# Designing a nanobody against a PD-(D/E)XK nuclease family transposase

The target was a PD-(D/E)XK nuclease family transposase, or possibly one domain of it. The binding site lay mainly on its β-strands and an adjoining loop, a surface that mixed hydrophobic, polar and charged side chains.

Target sequence: MINSLQIKLHKGQLDELKDEPASLLSFLNVIFKPLSANYEQLKHALEREFRPEGSPEVTRLNFDRIKFDENTGQGSFRIVLDIDYAFGCEDLVTHKKNQTSEWTFIVDYKLLIINLYSSPFIDSRSTAEEF

Starting nanobody (VHH): EVQLVESGGGLVQPGGSLTLSCAASGSTGLVNTMAWYRQAPGKKRELVAGITDVGIIKYMDSVKGRFTISRDNAKNSVYLQMNSLRAEDTAVYYCTALVIRLRDIKAFDYWGQGTLVTVSS

Computed backbone of the complex, before any changes:
Amino acid sequence: MINSLQIKLHKGQLDELKDEPASLLSFLNVIFKPLSANYEQLKHALEREFRPEGSPEVTRLNFDRIKFDENTGQGSFRIVLDIDYAFGCEDLVTHKKNQTSEWTFIVDYKLLIINLYSSPFIDSRSTAEEF
Amino acid sequence: EVQLVESGGGLVQPGGSLTLSCAASGSTGLVNTMAWYRQAPGKKRELVAGITDVGIIKYMDSVKGRFTISRDNAKNSVYLQMNSLRAEDTAVYYCTALVIRLRDIKAFDYWGQGTLVTVSS
Repeated sequence: MINSLQIKLHKGQLDELKDEPASLLSFLNVIFKPLSANYEQLKHALEREFRPEGSPEVTRLNFDRIKFDENTGQGSFRIVLDIDYAFGCEDLVTHKKNQTSEWTFIVDYKLLIINLYSSPFIDSRSTAEEF
Repeated sequence: EVQLVESGGGLVQPGGSLTLSCAASGSTGLVNTMAWYRQAPGKKRELVAGITDVGIIKYMDSVKGRFTISRDNAKNSVYLQMNSLRAEDTAVYYCTALVIRLRDIKAFDYWGQGTLVTVSS
């Protein structure tokens, strides 16, 4: 299942989006600043992705493996996250560290929007086998 | 292949109203953003309004309050209600769509052929 987010950008944020590692990381950290509405949307999407076990809560979130093609406006990143699970009405909490979630994004320069899609599994053999 | 079919253009007097329609057909992907651009003779093509599949909307400043964009996701159709039309709204209006191929998350832009709107007394 693909989770998706659409986040409005300011023109200044888009003008600073470059295919440079530090710039890409800074861009993601700005649009997903902790305690922001965007950050809460991302947390909820990740919690849905990890839902089958208990009541998940994301406790740490970092971006890495960030790629961006300035010509197409398309890129990807990995989220590395820690998750606490609360189960039922019990006081039992399970801690899972260094979980990962892979995301692809597409910038819409017309509407100044970044579209983000979680991609928990991509099988390149399936794409090749379409022939 | 996605095809965009515009309709609803025509001649209207100042202060009048028109509704433009555009349907995206042949899509095997997600029709993410649908939008209207316009181009008047001698002027640059400009965004009029756009709407995403989840309802995020943008208008250019000069049409805000007069134009309303809406969308029917089941039909992959977008509509532009144009009220209080002025002579400066005369242009060819183009429908455009951003379509996402979900298997590898690739984006493709499609454009319609355009529909003429003339506002003249």

All structures and binding effects described here were computed, and none was measured in an experiment. Residues are numbered sequentially along each chain, without an antibody numbering scheme.

In the starting complex, the binder's CDR1 formed hydrogen bonds from N32 to target N115 and Y117, and from T33 to target D108. CDR2 gathered around target Q6 and reached K8, L111 and I113. In CDR3, binder I100, I105 and A107 covered a patch made of target T104, I106 and Y117. Target K110 lay against the binder's framework residue Y37 and formed a salt bridge with binder D109.

## Trial 1: K58S

When K58S was applied to the binder, predicted binding stayed about flat. In CDR2, K58 had rested against target L111. The shorter serine only grazed target K8 and L111, and binder I56 lost its contact with K8. The lysine's packing therefore seemed to offer little net benefit. The starting design remained the running best.

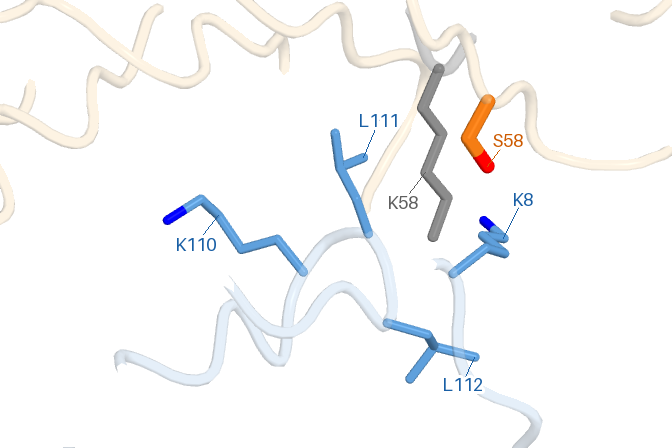
K58S is shown with the old side chain in gray, the new one in orange, and target K8, K110, L111 and L112 in blue. Here and below, any dashes link polar atoms that lie close in one sampled model; the text goes by what most predictions agree on, which may be fewer bonds.

## Trial 2: N32D

The predicted affinity of the N32D variant, set against the running best, came out far behind. Binder N32 had hydrogen-bonded to target N115 and Y117, and with aspartate there the binder could not be placed reliably. Aspartate has nearly the shape of asparagine, but it is charged and lacks the amide's hydrogen-bond donor. Either difference could have been costly in this part of CDR1.

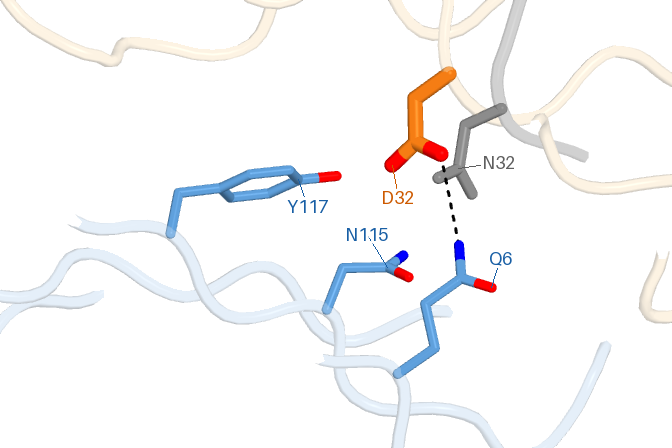
The binder's N32D mutation is shown with target Q6, N115 and Y117.

## Trial 3: N32R and I100W

Together, N32R and I100W likely made the nanobody a far looser binder than the running best, according to the model. The original binder residues had both met target Y117, with N32 also bonding to N115 and I100 also lying against I106. The variant had no dependable bound structure. Both replacements were much larger, so crowding was plausible, but this trial could not divide the blame between them.

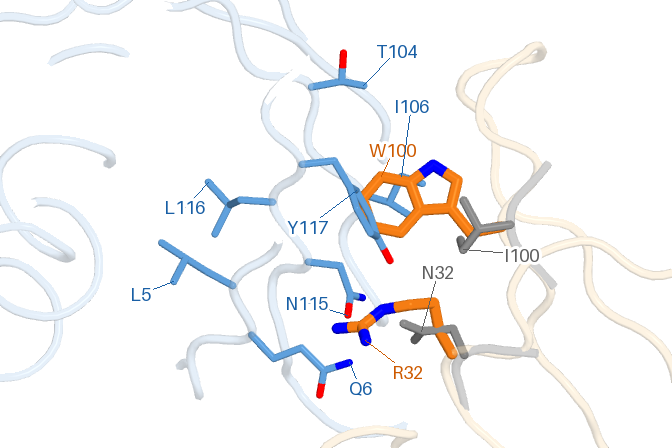
The N32R and I100W variant is laid onto the earlier design's pose, near target residues including Q6, I106, N115 and Y117.

## Trial 4: V54Q

Under V54Q, the computed affinity of the binder moved upward. This CDR2 position leaned on target Q6 both as valine and as glutamine, while binder K58 gained a hydrogen bond to the backbone of target K110. A polar amide may have been a better neighbor for Q6, or the benefit may have come from a small adjustment of the loop. The V54Q variant became the running best.

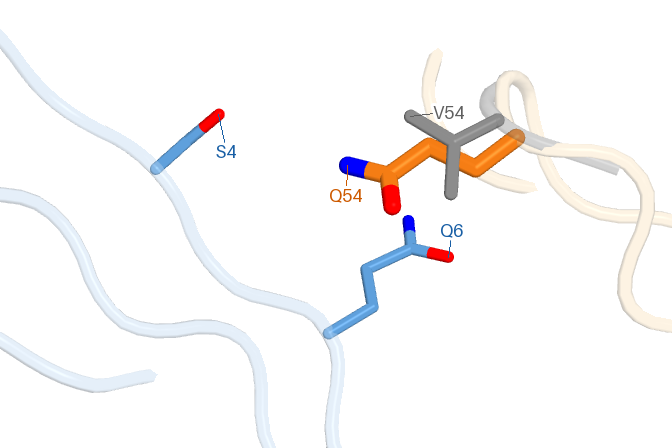
V54Q in the binder is shown beside target S4 and Q6.

## Trial 5: I105M

Modeling suggested that, upon I105M, the binder lost affinity for the target. In CDR3, I105 had nestled against target T104, I106 and Y117. Methionine kept Y117 and reached target I2, but let go of T104 and I106. The compact, branched isoleucine probably fitted this strand surface better than a long, flexible chain did, and it was retained.

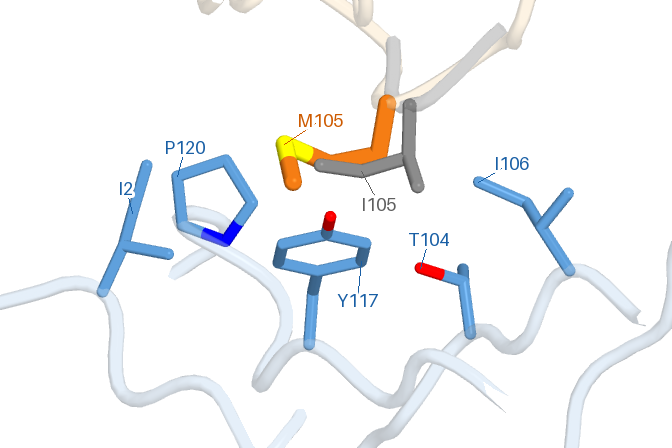
The binder's I105M mutation is shown among target I2, T104, I106, Y117 and P120.

## Trial 6: A107Q

The A107Q variant was predicted to bind the target worse than the running best. Glutamine at this CDR3 position touched target I106, as alanine had. Elsewhere, binder I56 gained contact with target Q6, but binder T33 lost its hydrogen bond to target D108. The larger side chain may have nudged the binder out of place without finding a new partner of its own.

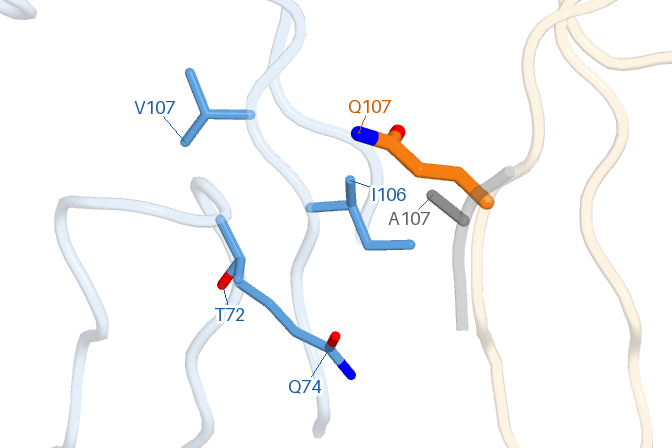
A107Q in the binder is shown with target T72, Q74, I106 and V107.

## Trial 7: T33D

When T33D was applied to the running best, predicted binding went down sharply. Binder T33 had hydrogen-bonded to target D108 and touched target L111, whereas the aspartate variant yielded no trustworthy pose. Charge repulsion was the likely cause, since the mutation put a carboxylate where a hydroxyl had faced the carboxylate of D108.

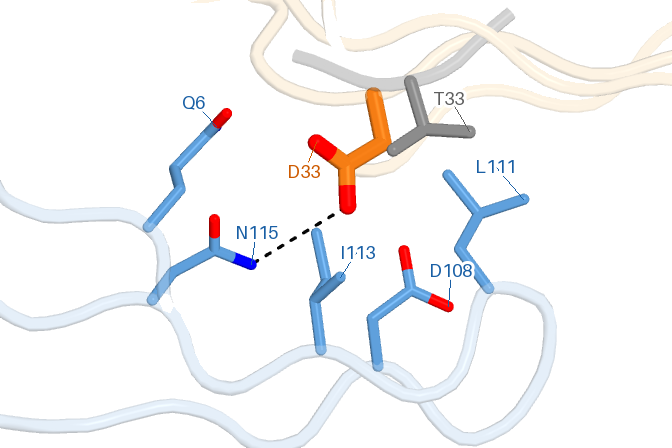
The binder's T33D mutation is shown with target Q6, D108, L111, I113 and N115.

## Trial 8: G50A and I56F

The computed affinity of the variant carrying G50A and I56F came out behind that of the running best. Both mutations lay in CDR2. Alanine made firmer contact with target L111 than glycine had, while phenylalanine kept the isoleucine's contact with target K8 but lost I113. Binder T33 also lost its hydrogen bond to target D108, and binder I100 came away from target I106. Added bulk may have disturbed the seating of the other loops, although neither mutation was tested alone. Both were dropped.

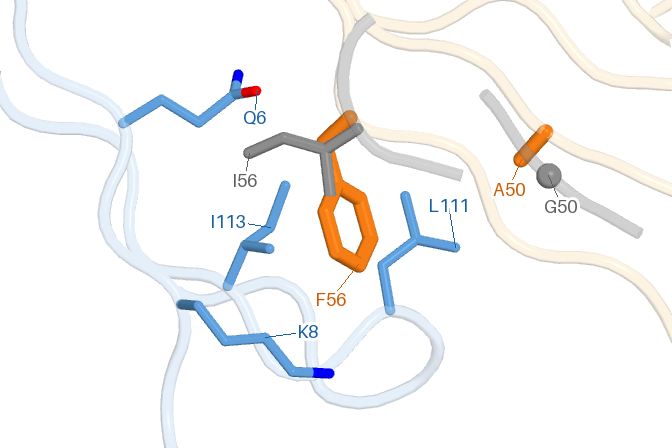
G50A and I56F in the binder are shown with target Q6, K8, L111 and I113.

## Trial 9: A107W

A107W was predicted to make the nanobody a much looser binder than the running best. Binder A107 had sat against target I106, and with tryptophan in its place the model could not settle on a complex. Taken with the glutamine result, this suggested that a space suited to a methyl group could not accept an indole ring.

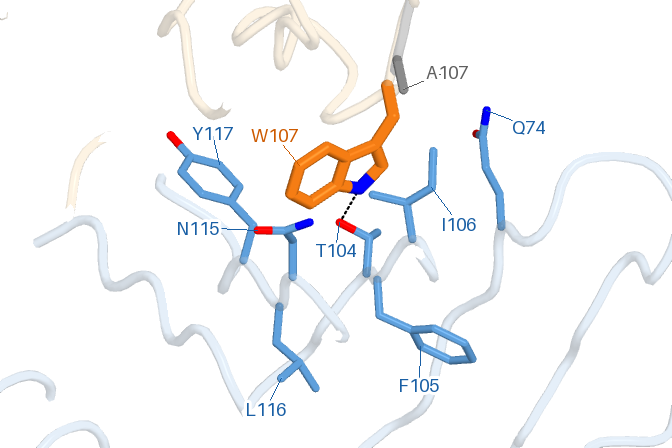
The binder's A107W mutation is shown with target residues including Q74, T104, I106 and Y117.

## Trial 10: A107L

Under A107L, the modeled affinity of the binder moved steeply downward. Leucine might have seemed a natural partner for the alanine's neighbor, target I106, but again no reliable pose emerged. Polar, aromatic and aliphatic replacements had all fared worse than alanine, which pointed to size as the shared problem. The running best still carried only V54Q.

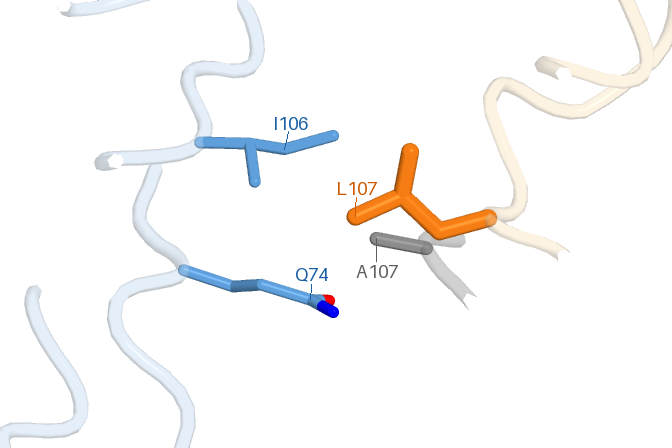
A107L in the binder is shown beside target Q74 and I106.

## Trial 11: R103F

Modeling suggested that, upon R103F, the binder retained about the same affinity for the target. In CDR3, R103 had only brushed target P120 and F121, and phenylalanine found no lasting contact. The position appeared too peripheral for its charge or shape to matter much, and the mutation was not kept.

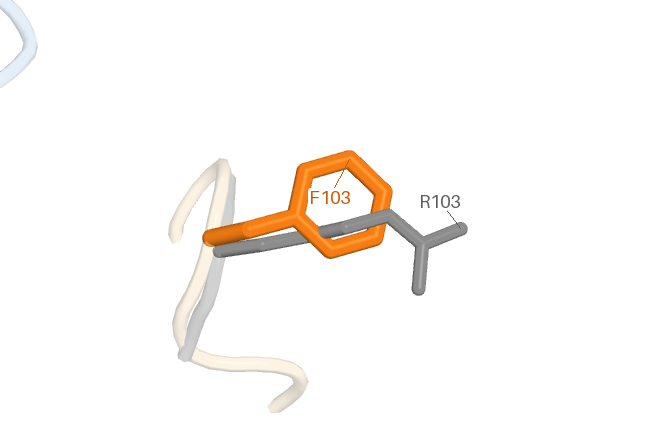
The binder's R103F mutation is shown with no target residue near enough to be drawn.

## Trial 12: T33S

The T33S variant was predicted to bind the target better than the running best. Serine preserved the hydrogen bond to target D108 and gave up the threonine's contact with target L111. The binder's framework residue L47 now met L111, and binder T96 met target K110, although binder K58 lost its hydrogen bond to the K110 backbone.

Removing the methyl group may have let the target loop settle differently against the binder, while preserving the hydroxyl that aspartate had lacked. T33S joined V54Q in the running best.

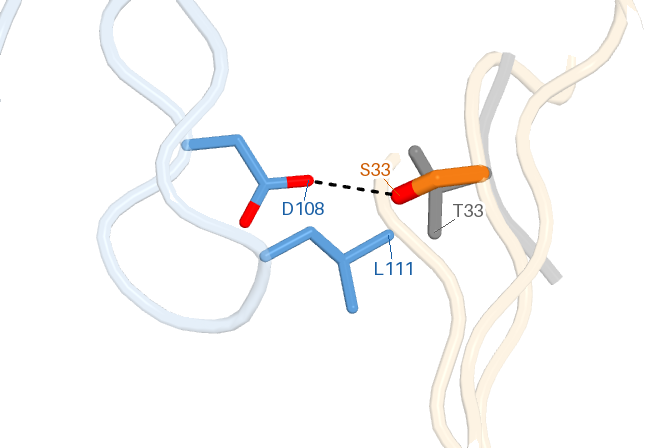
T33S in the binder is shown with target D108 and L111.

## Trial 13: I100W

When I100W alone was applied to the running best, predicted binding fell a long way. Binder I100 had spanned target I106 and Y117, but tryptophan held only I106, and binder I105 lost its contacts with those same target residues. Binder L30 reached target Y117 and binder Q54 gained a hydrogen bond to target S4, without making up the loss. The large ring seemed to break up the hydrophobic packing of CDR3, which may also have contributed in trial 3.

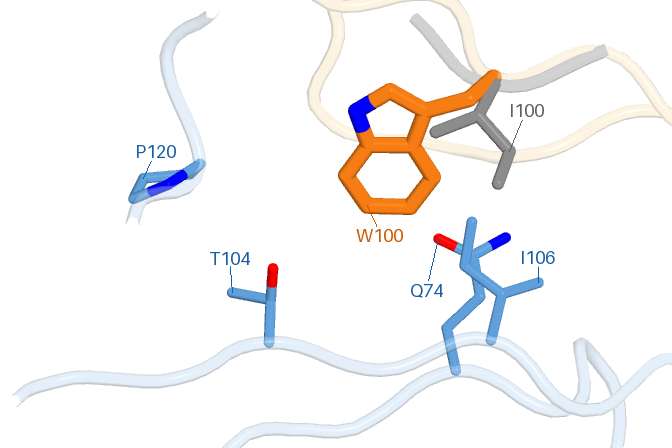
I100W is shown with the old binder laid onto the new pose, near target Q74, T104, I106 and P120.

## Trial 14: T52S

The predicted affinity of the T52S variant, set against the running best, came out about even. In CDR2, serine kept the hydrogen bond to target Q6 but not the threonine's packing against it. The contacts of binder L47 with target L111 and of binder T96 with target K110 also disappeared. The hydroxyl thus seemed to be the useful part of T52, and those contacts, gained in trial 12, might not fully explain that improvement. Threonine was retained.

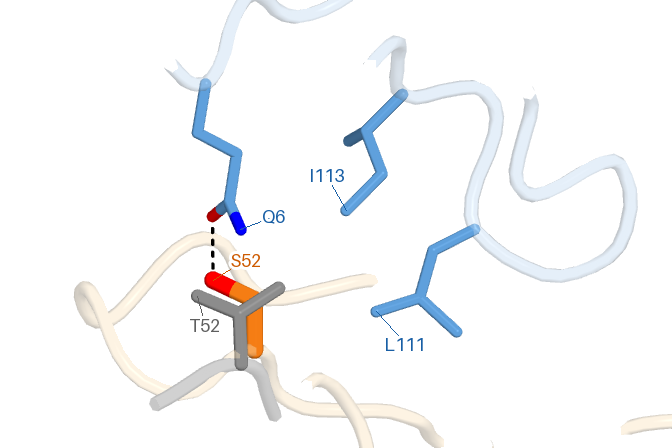
The binder's T52S mutation is shown with target Q6, L111 and I113.

## Trial 15: I100V

In the model, I100V made the nanobody neither appreciably tighter nor looser than the running best. Valine reached target I106 and Y117 just as isoleucine had. In contrast to tryptophan, a slightly smaller branched side chain appeared to cover this patch without disturbing its neighbors. The running best kept I100.

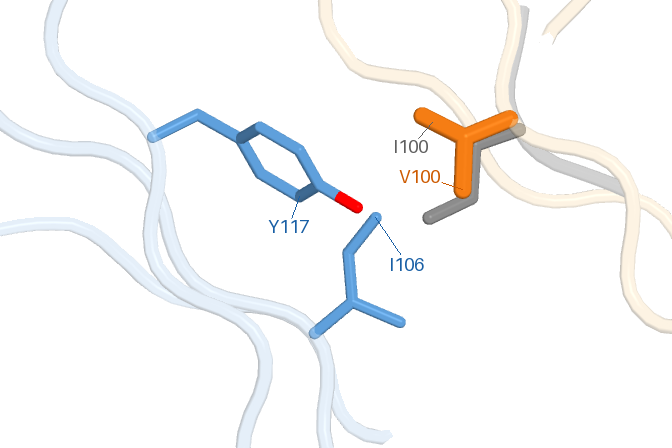
I100V in the binder is shown beside target I106 and Y117.

## Trial 16: I105Y

Under I105Y, the computed affinity of the binder moved downward. Isoleucine had contacted target T104, I106 and Y117. The variant adopted a different pose, in which tyrosine lay against target I106, D108, I113 and N115, with a hydrogen bond to D108 and a backbone hydrogen bond to Y117. These new contacts belonged to a rearranged complex and were not simple additions to the old interface. As with methionine, the result suggested that isoleucine suited the original patch better.

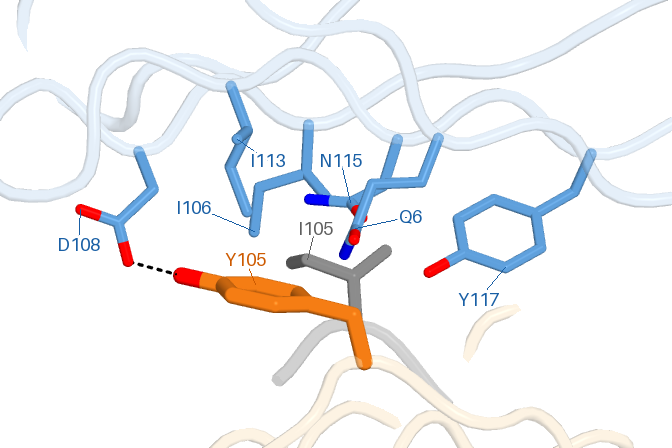
I105Y is shown with the old binder laid onto the new pose, among target Q6, I106, D108, I113, N115 and Y117.

## Trial 17: K58E and L98F

Modeling suggested that, upon K58E and L98F together, the binder gained affinity for the target. Binder K58 had rested on target L111, whereas glutamate lay against target K8 and formed a salt bridge with it. In CDR3, phenylalanine sat against target D108, as L98 had. New contacts also joined binder T52 to target I113, binder I100 to target N115, and binder L102 to target Y117.

Serine at position 58 had changed little, so an opposite charge facing K8 may have offered something that merely removing the lysine did not. The larger ring at position 98 could equally have improved the fit of CDR3. Neither mutation was isolated, and both were carried into the running best.

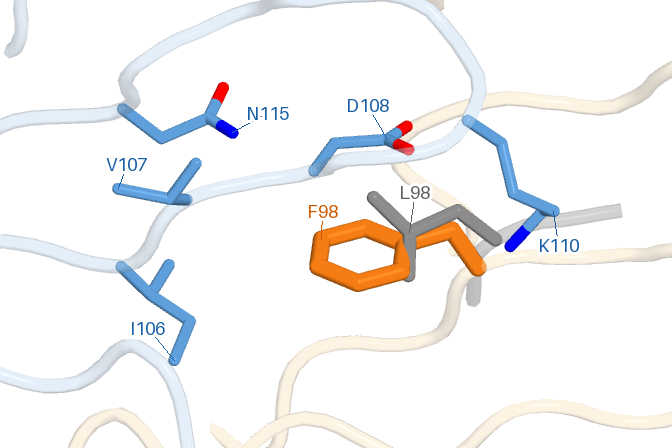
The binder's L98F mutation is shown with target I106, V107, D108, K110 and N115.

## Trial 18: Y110E

The Y110E variant was predicted to bind the target about as well as the running best. Neither tyrosine nor glutamate at this CDR3 position kept a stable contact with the target, which probably explained the tolerance. Binder F98 picked up a contact with target V107 to no evident benefit, and the mutation was not kept.

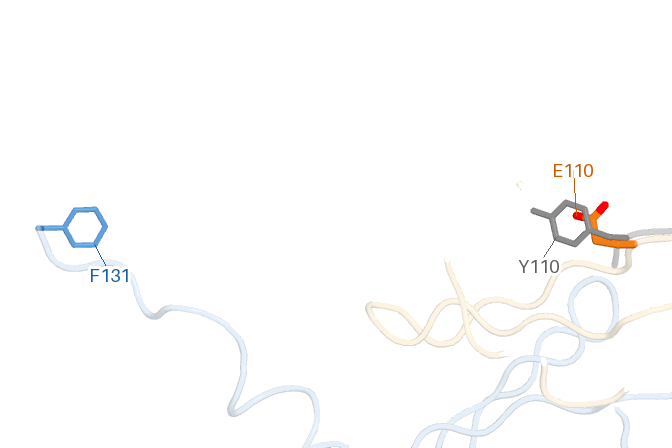
Y110E in the binder is shown with target F131.

## The final design

The best design came from trial 17 and carried T33S, V54Q, K58E and L98F. It was predicted to bind far better than the starting nanobody, and its interface was modeled with confidence.

Final sequence: EVQLVESGGGLVQPGGSLTLSCAASGSTGLVNSMAWYRQAPGKKRELVAGITDQGIIEYMDSVKGRFTISRDNAKNSVYLQMNSLRAEDTAVYYCTAFVIRLRDIKAFDYWGQGTLVTVSS

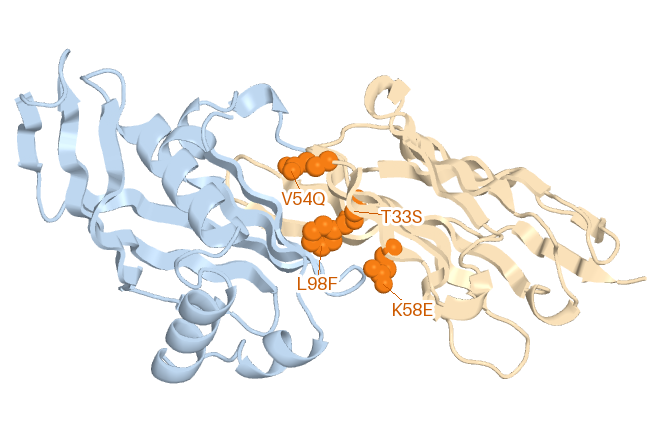
The whole final complex is shown with the target in pale blue, the binder in pale orange, and side chains that differ from the start as orange spheres.

## What the predictions favored

Over the target patch of T104, I106 and Y117, the predictions favored compact hydrophobic side chains in CDR3: isoleucine or valine at binder position 100, isoleucine at 105 and alanine at 107. In the final complex, backbone hydrogen bonds from binder D104 and I105 to target Q74 bordered this patch.

The target's polar residues were best served by small, neutral hydrogen-bonding partners. These were binder N32 for target N115, serine at binder position 33 for target D108, and threonine or serine at binder position 52 for target Q6, with glutamine preferred to valine at nearby position 54. Acidic binder residues met the target's lysines, E58 pairing with K8 and the untested D109 with K110, although E58 was favored only as tested together with F98.

The predictions argued against aspartate at binder positions 32 and 33, tryptophan at 100, methionine or tyrosine at 105, larger side chains at 107, and the pairing of G50A with I56F. Binder positions 103 and 110, which hardly engaged the target, tolerated the mutations tried but gained nothing from them.